Interviewer: The target is [Ribosomal protein bS18]-alanine N-acetyltransferase from Oscillospiraceae.

Target sequence: MSVKIIIEPLAERHLAQAAQLERECFSDPWSLEGLRAELTNPNARFLAAVSGEAMAGYLGLHAVCGEGYIANLAVAPAFRRQGVARALLRAGAEIAEKEKLEFLSLEVRTSNLPARRLYESEGYVHIGARPGFYTNPREDGEIYTKRFGGSL

Starting minibinder sequence: DEEKRELYSAVIFLLRQLVKDLEDEEFGVEIPEEALNGDVELSEEELEQLLEQVERQLKKNGLNDSRQNRFKIPMIRRLIKKILKKQ

Folding the sequences together gives this model.
């Protein structure tokens, strides 16, 4: 059964659930205060994916000097494999197009093949790696970039 | 010049966020007050040296591997390189 997902800007009302999602999804979660700081960060374009009152996921995006960086993408376990991550990525790409960003860029563990396949399916291209970027365990960070506008 | 100024401001803003974590731990690299106030612009070389100092202190205090700090360092480094190319 598909669930109706609405994408909207992250706001104070979302923070408790976003912090909980961080704890569910990551061994090194962002803190509630770190998430709250993004609400007043002029570079931030954070998005919440919600179904009714439940948060299905969120995406953290920074737009700085014409460049876009995805810092976070998390999907609640109960909402996985329902297209939530893809919907968040597409909403981020719409922001990049509207603001005429040159690209959106991110890092992902070499071993995270599902995420890498998702990014590739959404038009991200592998452009390099940052050796030893991740720890626990130590692992390279693969750089994926999606370009917009005349770059295509 | 306007784009370069915007890049500089972004770099300083992000470095301040990283340094704040160090101040909470009472181990810190201080950004010169005159650079924070806009009285003096740090050179690209000085910005790179400051970023390296911040990275060393974060690593020394076990903070460089947090997800919140990890993504900022490559972003700052790229912005500094853009300042160099605007010379």
């Amino acid at each position: 059964m598909s669930v109706k997902i609405i994408i909207e800007p992250l706001a104070e009302r979302h923070l408790a659930q976003a912090a909980q999602l961080e704890r569910e999804c990551f061994s090194d979660p962002w803190s509630l205060e770190g998430l709250r700081a993004e609400l007043t960060n002029p570079n931030a374009r954070f998005l919440a994916a919600v179904s009714g009152e439940a948060m299905a996921g969120y995406l953290g995006l920074h737009a700085v000097c014409g460049e876009g960086y995805i810092a976070n993408l998390a999907v609640a376990p109960a909402f996985r494999r329902q297209g939530v991550a893809r919907a968040l990525l597409r909403a981020g790409a719409e922001i990049a197009e509207k603001e005429k960003l040159e690209f959106l860029s991110l890092e992902v563990r070499t071993s995270n093949l599902p995420a890498r396949r998702l990014y590739e399916s959404e038009g991200y291209v592998h452009i390099g790696a940052r050796p030893g970027f991740y720890t626990n365990p130590r692992e390279d960070g693969e750089i994926y970039t999606k370009r917009f506008g005349g770059s295509l | 010049d306007e784009e370069k100024r915007e890049l500089y401001s972004a770099v300083i803003f992000l470095l301040r966020q990283l340094v704040k974590d160090l101040e909470d731990e009472e181990f810190g690299v201080e950004i010169p007050e005159e650079a924070l106030n806009g009285d003096v612009e740090l050179s690209e070389e000085e910005l790179e040296q400051l970023l390296e100092q911040v990275e060393r202190q974060l690593k020394k205090n076990g903070l460089n591997d947090s997800r919140q700090n990890r993504f900022k360092i490559p972003m700052i480094r790229r912005l500094i390189k853009k300042i160099l190319k605007k010379q």

Designer: All structures and binding effects here are predictions from modelled interfaces, not measurements.

Interviewer: The first round is P74R, in the binder's helix 4, where the proline rests against the target's R130. What happens?

Designer: It is predicted to improve binding, and becomes the current lead. The arginine forms a salt bridge with the target's E107 and lies against R130 and F133, while the binder's R78 switches its bridge from the target's E67 to E107. Reaching that acid probably outweighs the like charge of R130.

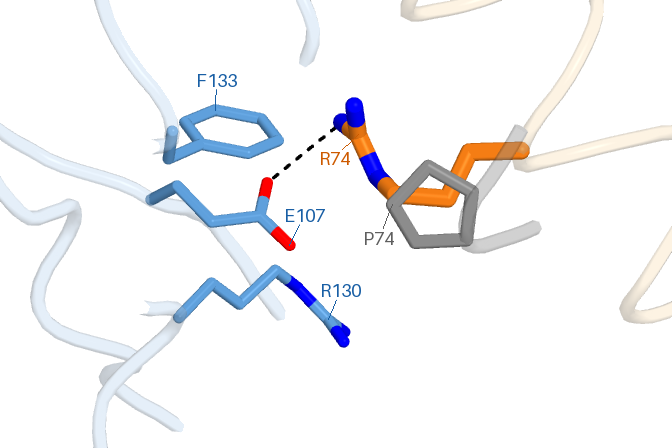
P74R beside the target's E107, R130 and F133, with the old side chain gray, the new one orange and target residues blue. In every panel, a dashed line is a polar contact in that particular model; only those that persist from model to model count as bonds in the text.

Interviewer: What about R67W? This helix 4 arginine bridges to the target's E22, touches F26, D28 and W30, and hydrogen bonds with D28.

Designer: That is predicted to be severely damaging, so arginine stays. No reliable bound arrangement emerges. A bulky, neutral ring presumably cannot replace a long, charged chain at this acidic site.

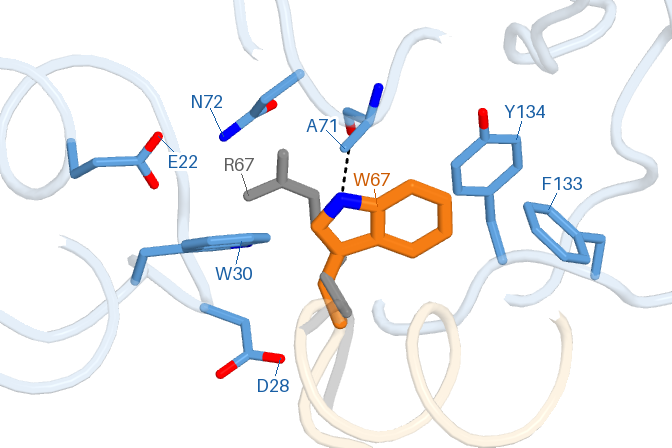
R67W among the target's E22, D28, W30 and N72.

Interviewer: In helix 1, the binder's L7 leans on the target's C65. How does L7W fare?

Designer: Predicted affinity is lower, and leucine remains. Tryptophan still meets C65, but the binder's E6 loses touch with it, and the binder's R78 swings back from the target's E107 to E67. The ring may be too large to sit there without disturbing its neighbours.

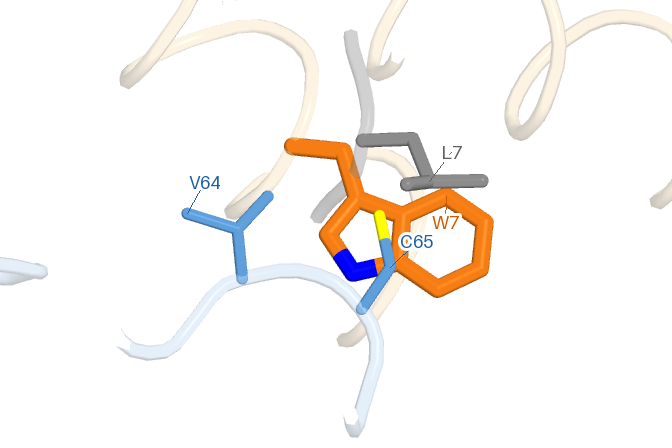
L7W near the target's V64 and C65.

Interviewer: Next door, the binder's E6 also touches the target's C65. And E6Q?

Designer: It is predicted to be tolerated, with no real change, and the current lead keeps glutamate. Glutamine makes the same contact, suggesting that the negative charge matters little.

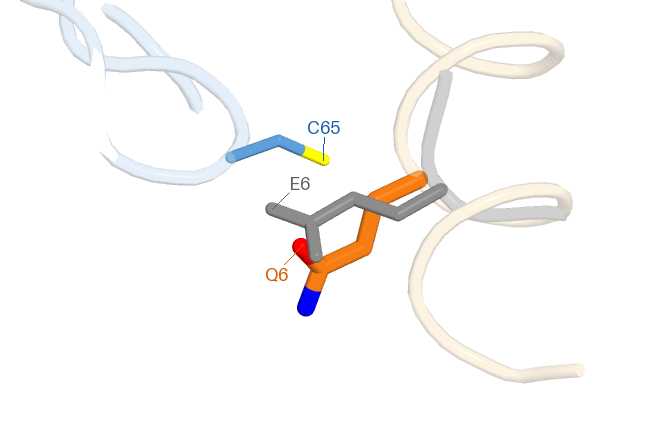
E6Q beside the target's C65.

Interviewer: Q68Y changes a helix 4 glutamine that lies against the target's W30 and hydrogen bonds to S31.

Designer: It underperforms in silico and is dropped. Tyrosine touches the target's W30 and G34 but gives up the S31 bonds, and the binder's F71 loses contact with W30. The added surface apparently cannot repay those losses.

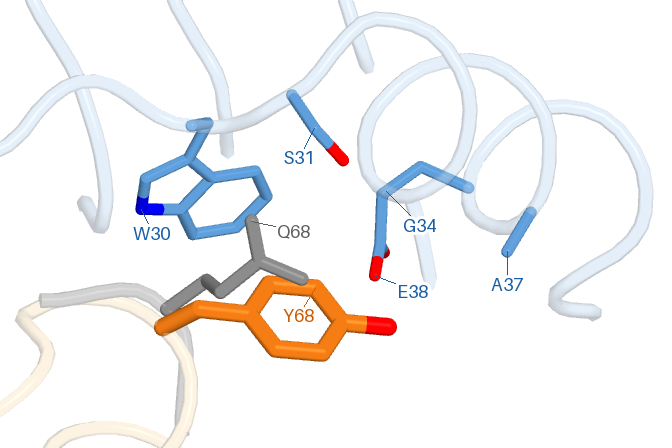
Q68Y with the target's W30, S31 and G34.

Interviewer: Now R67N+F71R+R78H, all in helix 4. R67 holds the target's E22 and D28, F71 nestles among W30, H62, Y69 and A71, and R78 touches Y69 and bridges to E107.

Designer: Predicted affinity is far lower, and none is kept. The model finds no convincing placement for the binder. Removing salt bridges and putting a charge in an aromatic pocket could both hurt, but I cannot apportion the blame.

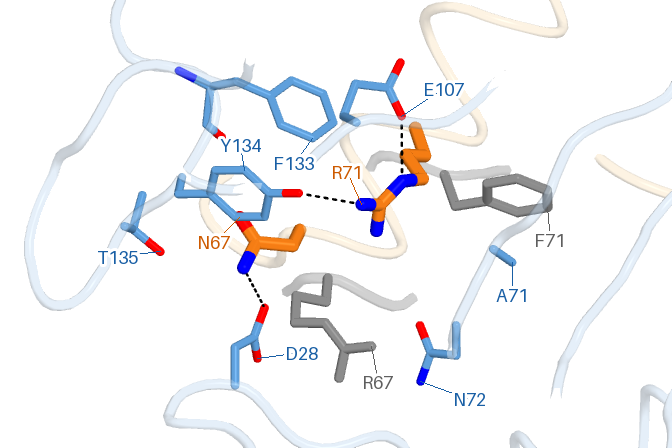
R67N and F71R near the target's D28, A71, N72 and E107.

Interviewer: And E6Y+L7Q+R67K? The binder's E6 and L7 both meet the target's C65, while R67 engages E22, F26, D28 and W30.

Designer: This version is predicted to bind more weakly and is set aside. Tyrosine and glutamine leave C65 for the target's P42 and N43, respectively. Lysine keeps the E22 bridge and bonds to N72, but loses F26 and the bond to D28's backbone. Either region could be responsible.

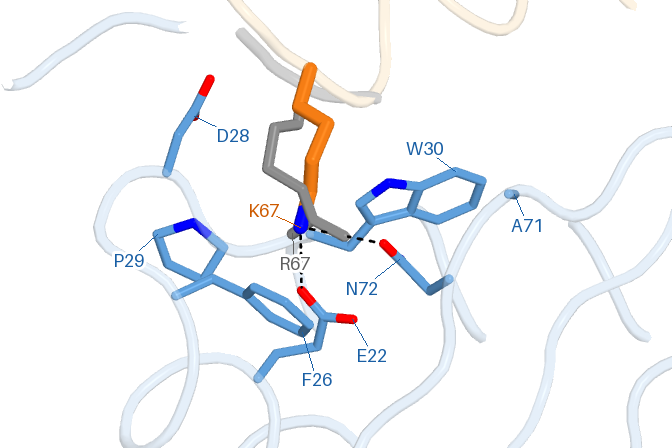
R67K among the target's E22, F26, D28, W30 and N72.

Interviewer: Take Q68L+R70K+F71I. Q68 bonds to the target's S31, R70 in the same helix bonds to the backbone of F133, and F71 fills the pocket by W30 and H62.

Designer: Together they are predicted to impair binding, so the current lead stands. The binder shifts position. Lysine retains its bond, leucine touches the target's W30, E38 and H62 without bonding to S31, and isoleucine reaches only A71. An underfilled pocket is one plausible cause.

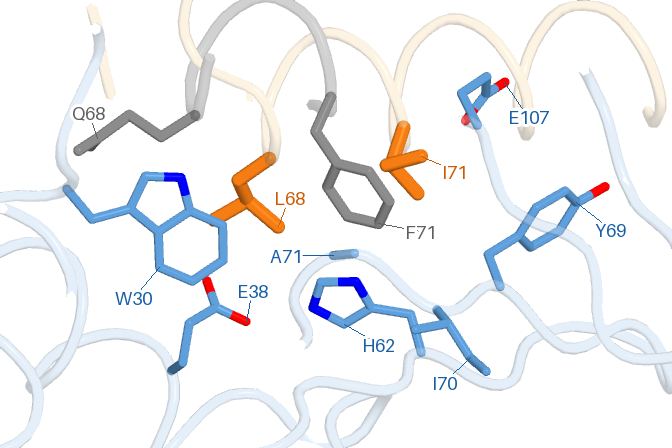
F71I and Q68L with the target's W30, E38, H62 and A71.

Interviewer: What of E6W+F71A+R74Y? These replace the binder's E6 against the target's C65, F71 in the W30 pocket, and R74 with its bridge to E107.

Designer: The combination underperforms badly in silico and is discarded. There is no trustworthy complex to inspect. Alanine would leave the pocket largely empty and tyrosine cannot form a salt bridge, though neither edit is tested alone.

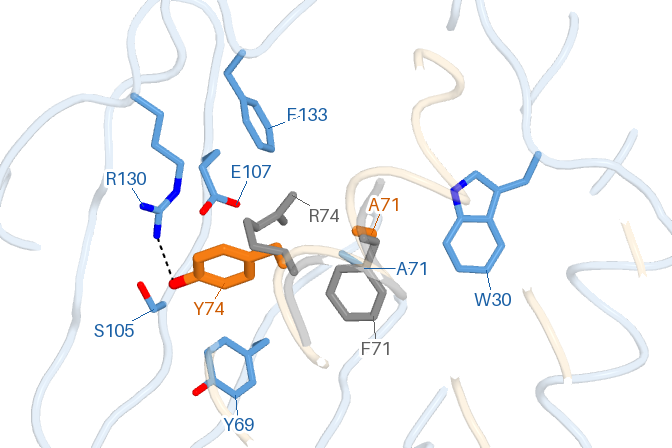
R74Y and F71A near the target's W30, A71, E107 and R130.

Interviewer: L7F returns to the helix 1 leucine on the target's C65.

Designer: It is predicted to bind more weakly, so leucine stays. Phenylalanine keeps the C65 contact, while the binder's K82 stops packing against the target's E67. Those small differences explain little, but alongside L7W the result suggests that aromatic rings fit poorly here.

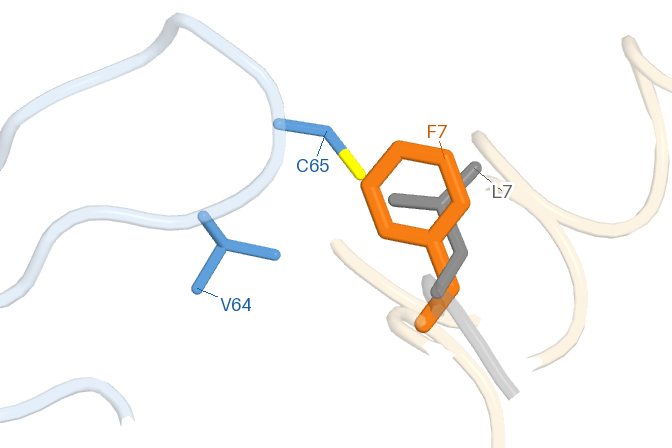
L7F beside the target's V64 and C65.

Interviewer: Further along helix 1, F13 lies against the target's T40, N41 and P42. What does F13W do?

Designer: It outperforms in silico and becomes the current lead. Tryptophan contacts the target's A37, E38 and N41, so its broader ring may cover that helix better. Elsewhere, the binder's D65 gains a bridge to the target's R138, and the binder's K82 bonds to the backbone of the target's C65.

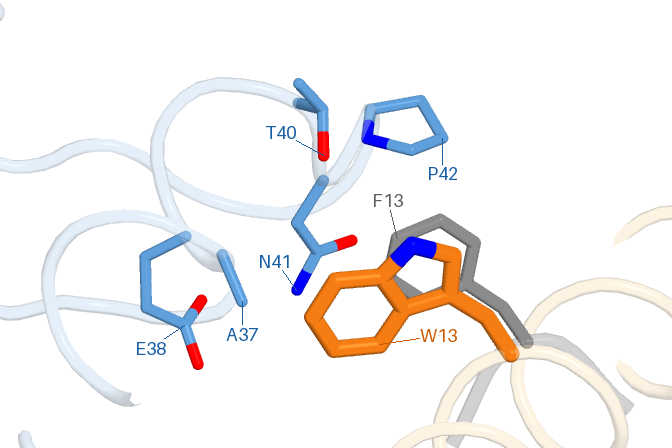
F13W with the target's A37, E38, T40, N41 and P42.

Interviewer: D65N alters that binder loop aspartate, which touches the target's T135 as well as bridging to R138.

Designer: Predicted affinity is essentially unchanged, and aspartate is retained. Asparagine only grazes the target's D28 and T135. The bridge disappears, but so does the proximity of the binder's R70 to the like-charged R138, so the effects may cancel.

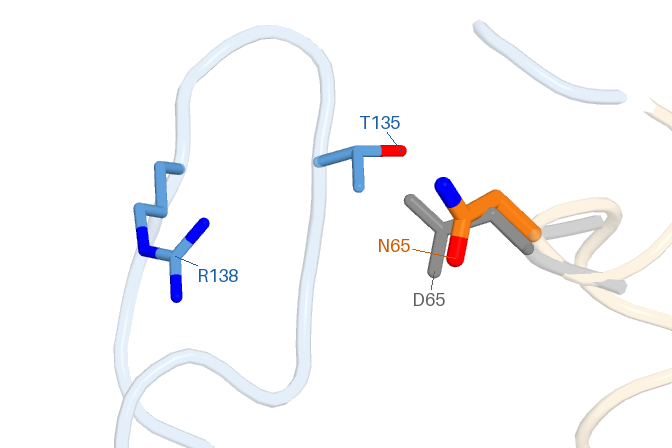
D65N near the target's T135 and R138.

Interviewer: R67E reverses the charge of the binder arginine that engages the target's E22 and D28.

Designer: The edit is predicted to be damaging and is not carried forward. Glutamate keeps a bond from its own backbone to the target's D28 and touches Y134, but loses the E22 bridge and puts negative charge beside D28. That fits a site that prefers a cation.

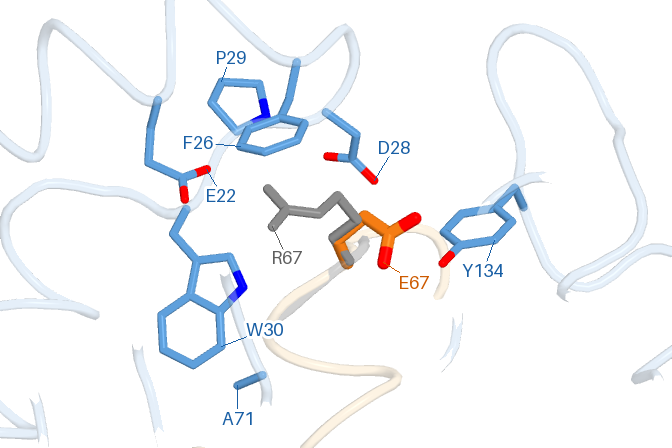
R67E among the target's E22, F26, D28, W30 and Y134.

Interviewer: How about L7W+R67N+F71M? L7 meets the target's C65, R67 bridges to E22, and F71 contacts W30, H62 and A71.

Designer: This is predicted to impair binding severely, leaving the current lead in place. No dependable binding mode appears. L7W already underperforms alone in silico, and losing both the arginine and the aromatic ring probably compounds that.

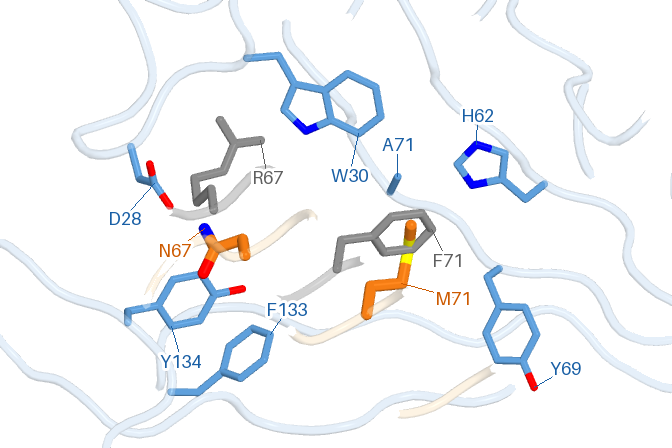
R67N and F71M near the target's D28, W30, H62 and A71.

Interviewer: Consider S66K+F71Y+L79Q. The binder's loop residue S66 just brushes the target's D28, F71 sits against W30, H62 and A71, and L79 in helix 4 touches V64.

Designer: The set is predicted to be advantageous, and all three edits enter the current lead. Tyrosine keeps the pocket contacts and adds a hydrogen bond to the target's H62. Lysine still only skims D28, and glutamine still meets V64. The binder's R67 also trades contact with the target's W30 for a bond to N72. Tyrosine's bond is an attractive explanation, but no variant isolates it.

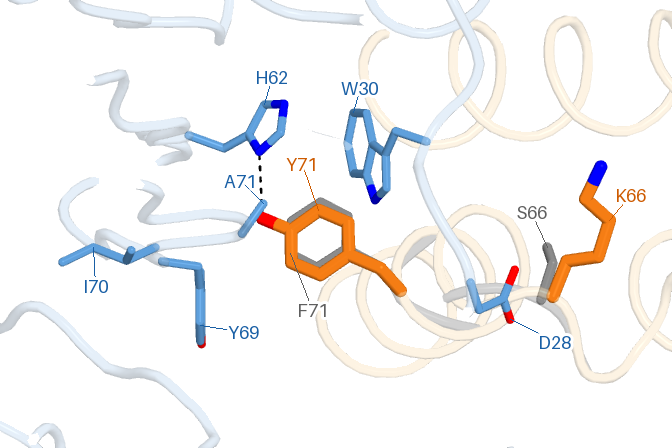
F71Y and S66K with the target's D28, W30, H62 and A71.

Interviewer: What does R78H do by itself? The binder's arginine lies on the target's Y69 and bridges to E107, close to R130.

Designer: Predicted affinity is lower, so R78 remains. Histidine hydrogen bonds to the target's E67 and Y69, but the E107 bridge is gone. A shorter, mostly neutral side chain seems a poor substitute between these acids.

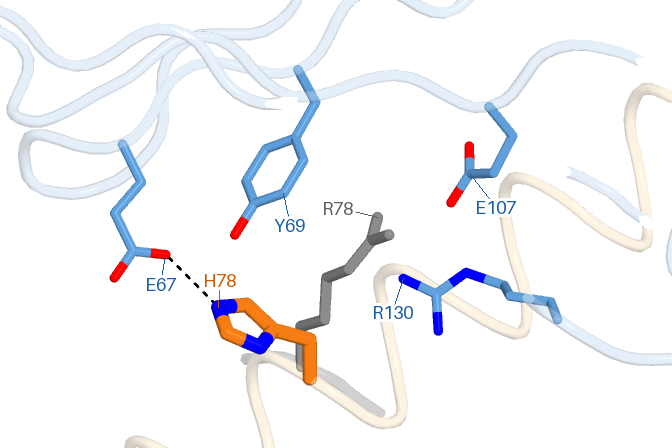
R78H among the target's E67, Y69, E107 and R130.

Interviewer: Now E6K+Q68R+M75K. Here E6 touches the target's C65 and bonds to its backbone, Q68 bonds to S31 beside W30, and M75 in helix 4 rests on Y69.

Designer: The trio underperforms in silico and is left behind. The new side chains still touch C65, W30 and Y69, respectively, but the hydrogen bonds to C65 and S31 vanish. The binder's Y71 also loses the target's W30. Long cations may preserve contact here without reproducing the fit.

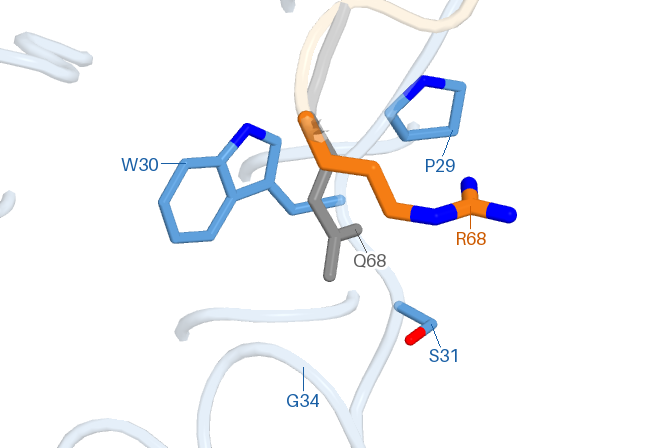
Q68R near the target's P29, W30, S31 and G34.

Interviewer: And L7Y+W13N+K82V? L7 touches the target's C65, W13 covers A37 and N41, and K82 in helix 4 bonds to C65's backbone and bridges to the target's E67.

Designer: That design is predicted to bind much more weakly, and the current lead holds. Tyrosine stays on C65, but asparagine finds no lasting partner and valine hardly reaches C65. Shortening these two side chains likely strips away support, though their separate costs are unknown.

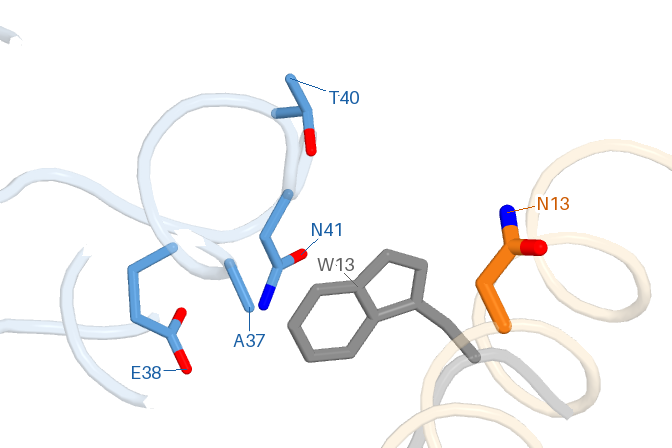
W13N beside the target's A37, E38, T40 and N41.

Interviewer: E6K+Q68R+R70K changes the binder residues that hydrogen bond to the target's C65, S31 and F133, respectively.

Designer: It is predicted to be strongly damaging, and is not adopted. K6 scarcely touches the target's C65, and R68 meets W30 and G34 without the S31 bonds. K70 keeps the arginine's contacts, while the binder's R74 loses the target's F133. The lost bonds may contribute, but the contacts do not account for so large a drop.

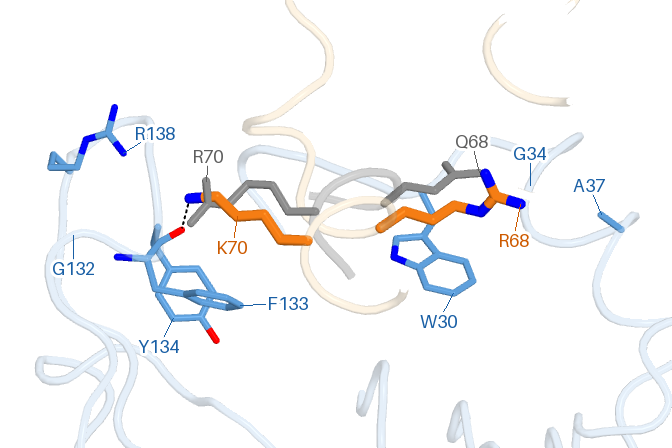
R70K and Q68R with the target's W30, G34, F133 and R138.

Interviewer: Which design comes out best overall?

Designer: The one carrying F13W+S66K+F71Y+P74R+L79Q. Its predicted affinity is much higher than the starting design's, and its interface is modelled with confidence.

Its sequence is: DEEKRELYSAVIWLLRQLVKDLEDEEFGVEIPEEALNGDVELSEEELEQLLEQVERQLKKNGLNDKRQNRYKIRMIRRQIKKILKKQ

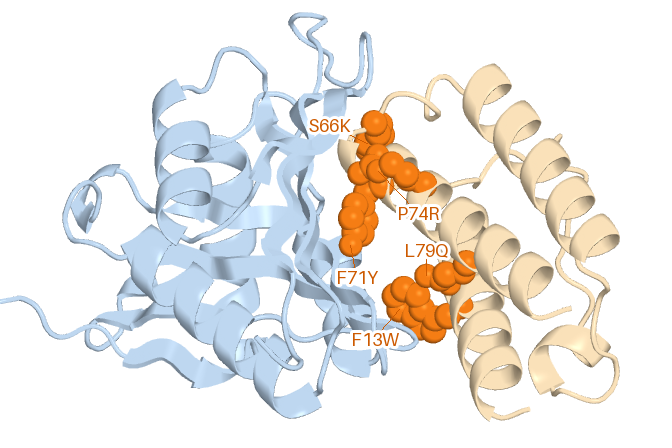
The whole final complex, with the target pale blue, the binder pale orange and side chains that differ from the start as orange spheres.

Interviewer: So what does this target want from a binder?

Designer: The predictions favor a helix 4 that presents long cations to the target's acids: arginine at binder position 67 for E22 and D28, and arginines at 74 and 78 for E107. The binder's K82 bridges to the target's E67, although it is never edited alone. Between these charges, they favor an aromatic ring at 71 against the target's W30, H62 and A71, with tyrosine able to bond to H62, and glutamine at 68 for S31. The binder's R70 and M75 add contacts with the target's F133 and Y69.

On helix 1, they favor tryptophan at 13 against the target's A37 and N41, and leucine at 7 against C65. The negative charges at binder positions 6 and 65 appear dispensable, since the matching amides are predicted to be tolerated.

They argue against aromatic rings at 7, a bulky ring or an acid at 67, tyrosine at 68 and histidine at 78. Non-aromatic residues at 71 look unfavorable too, though that evidence comes only from combined edits.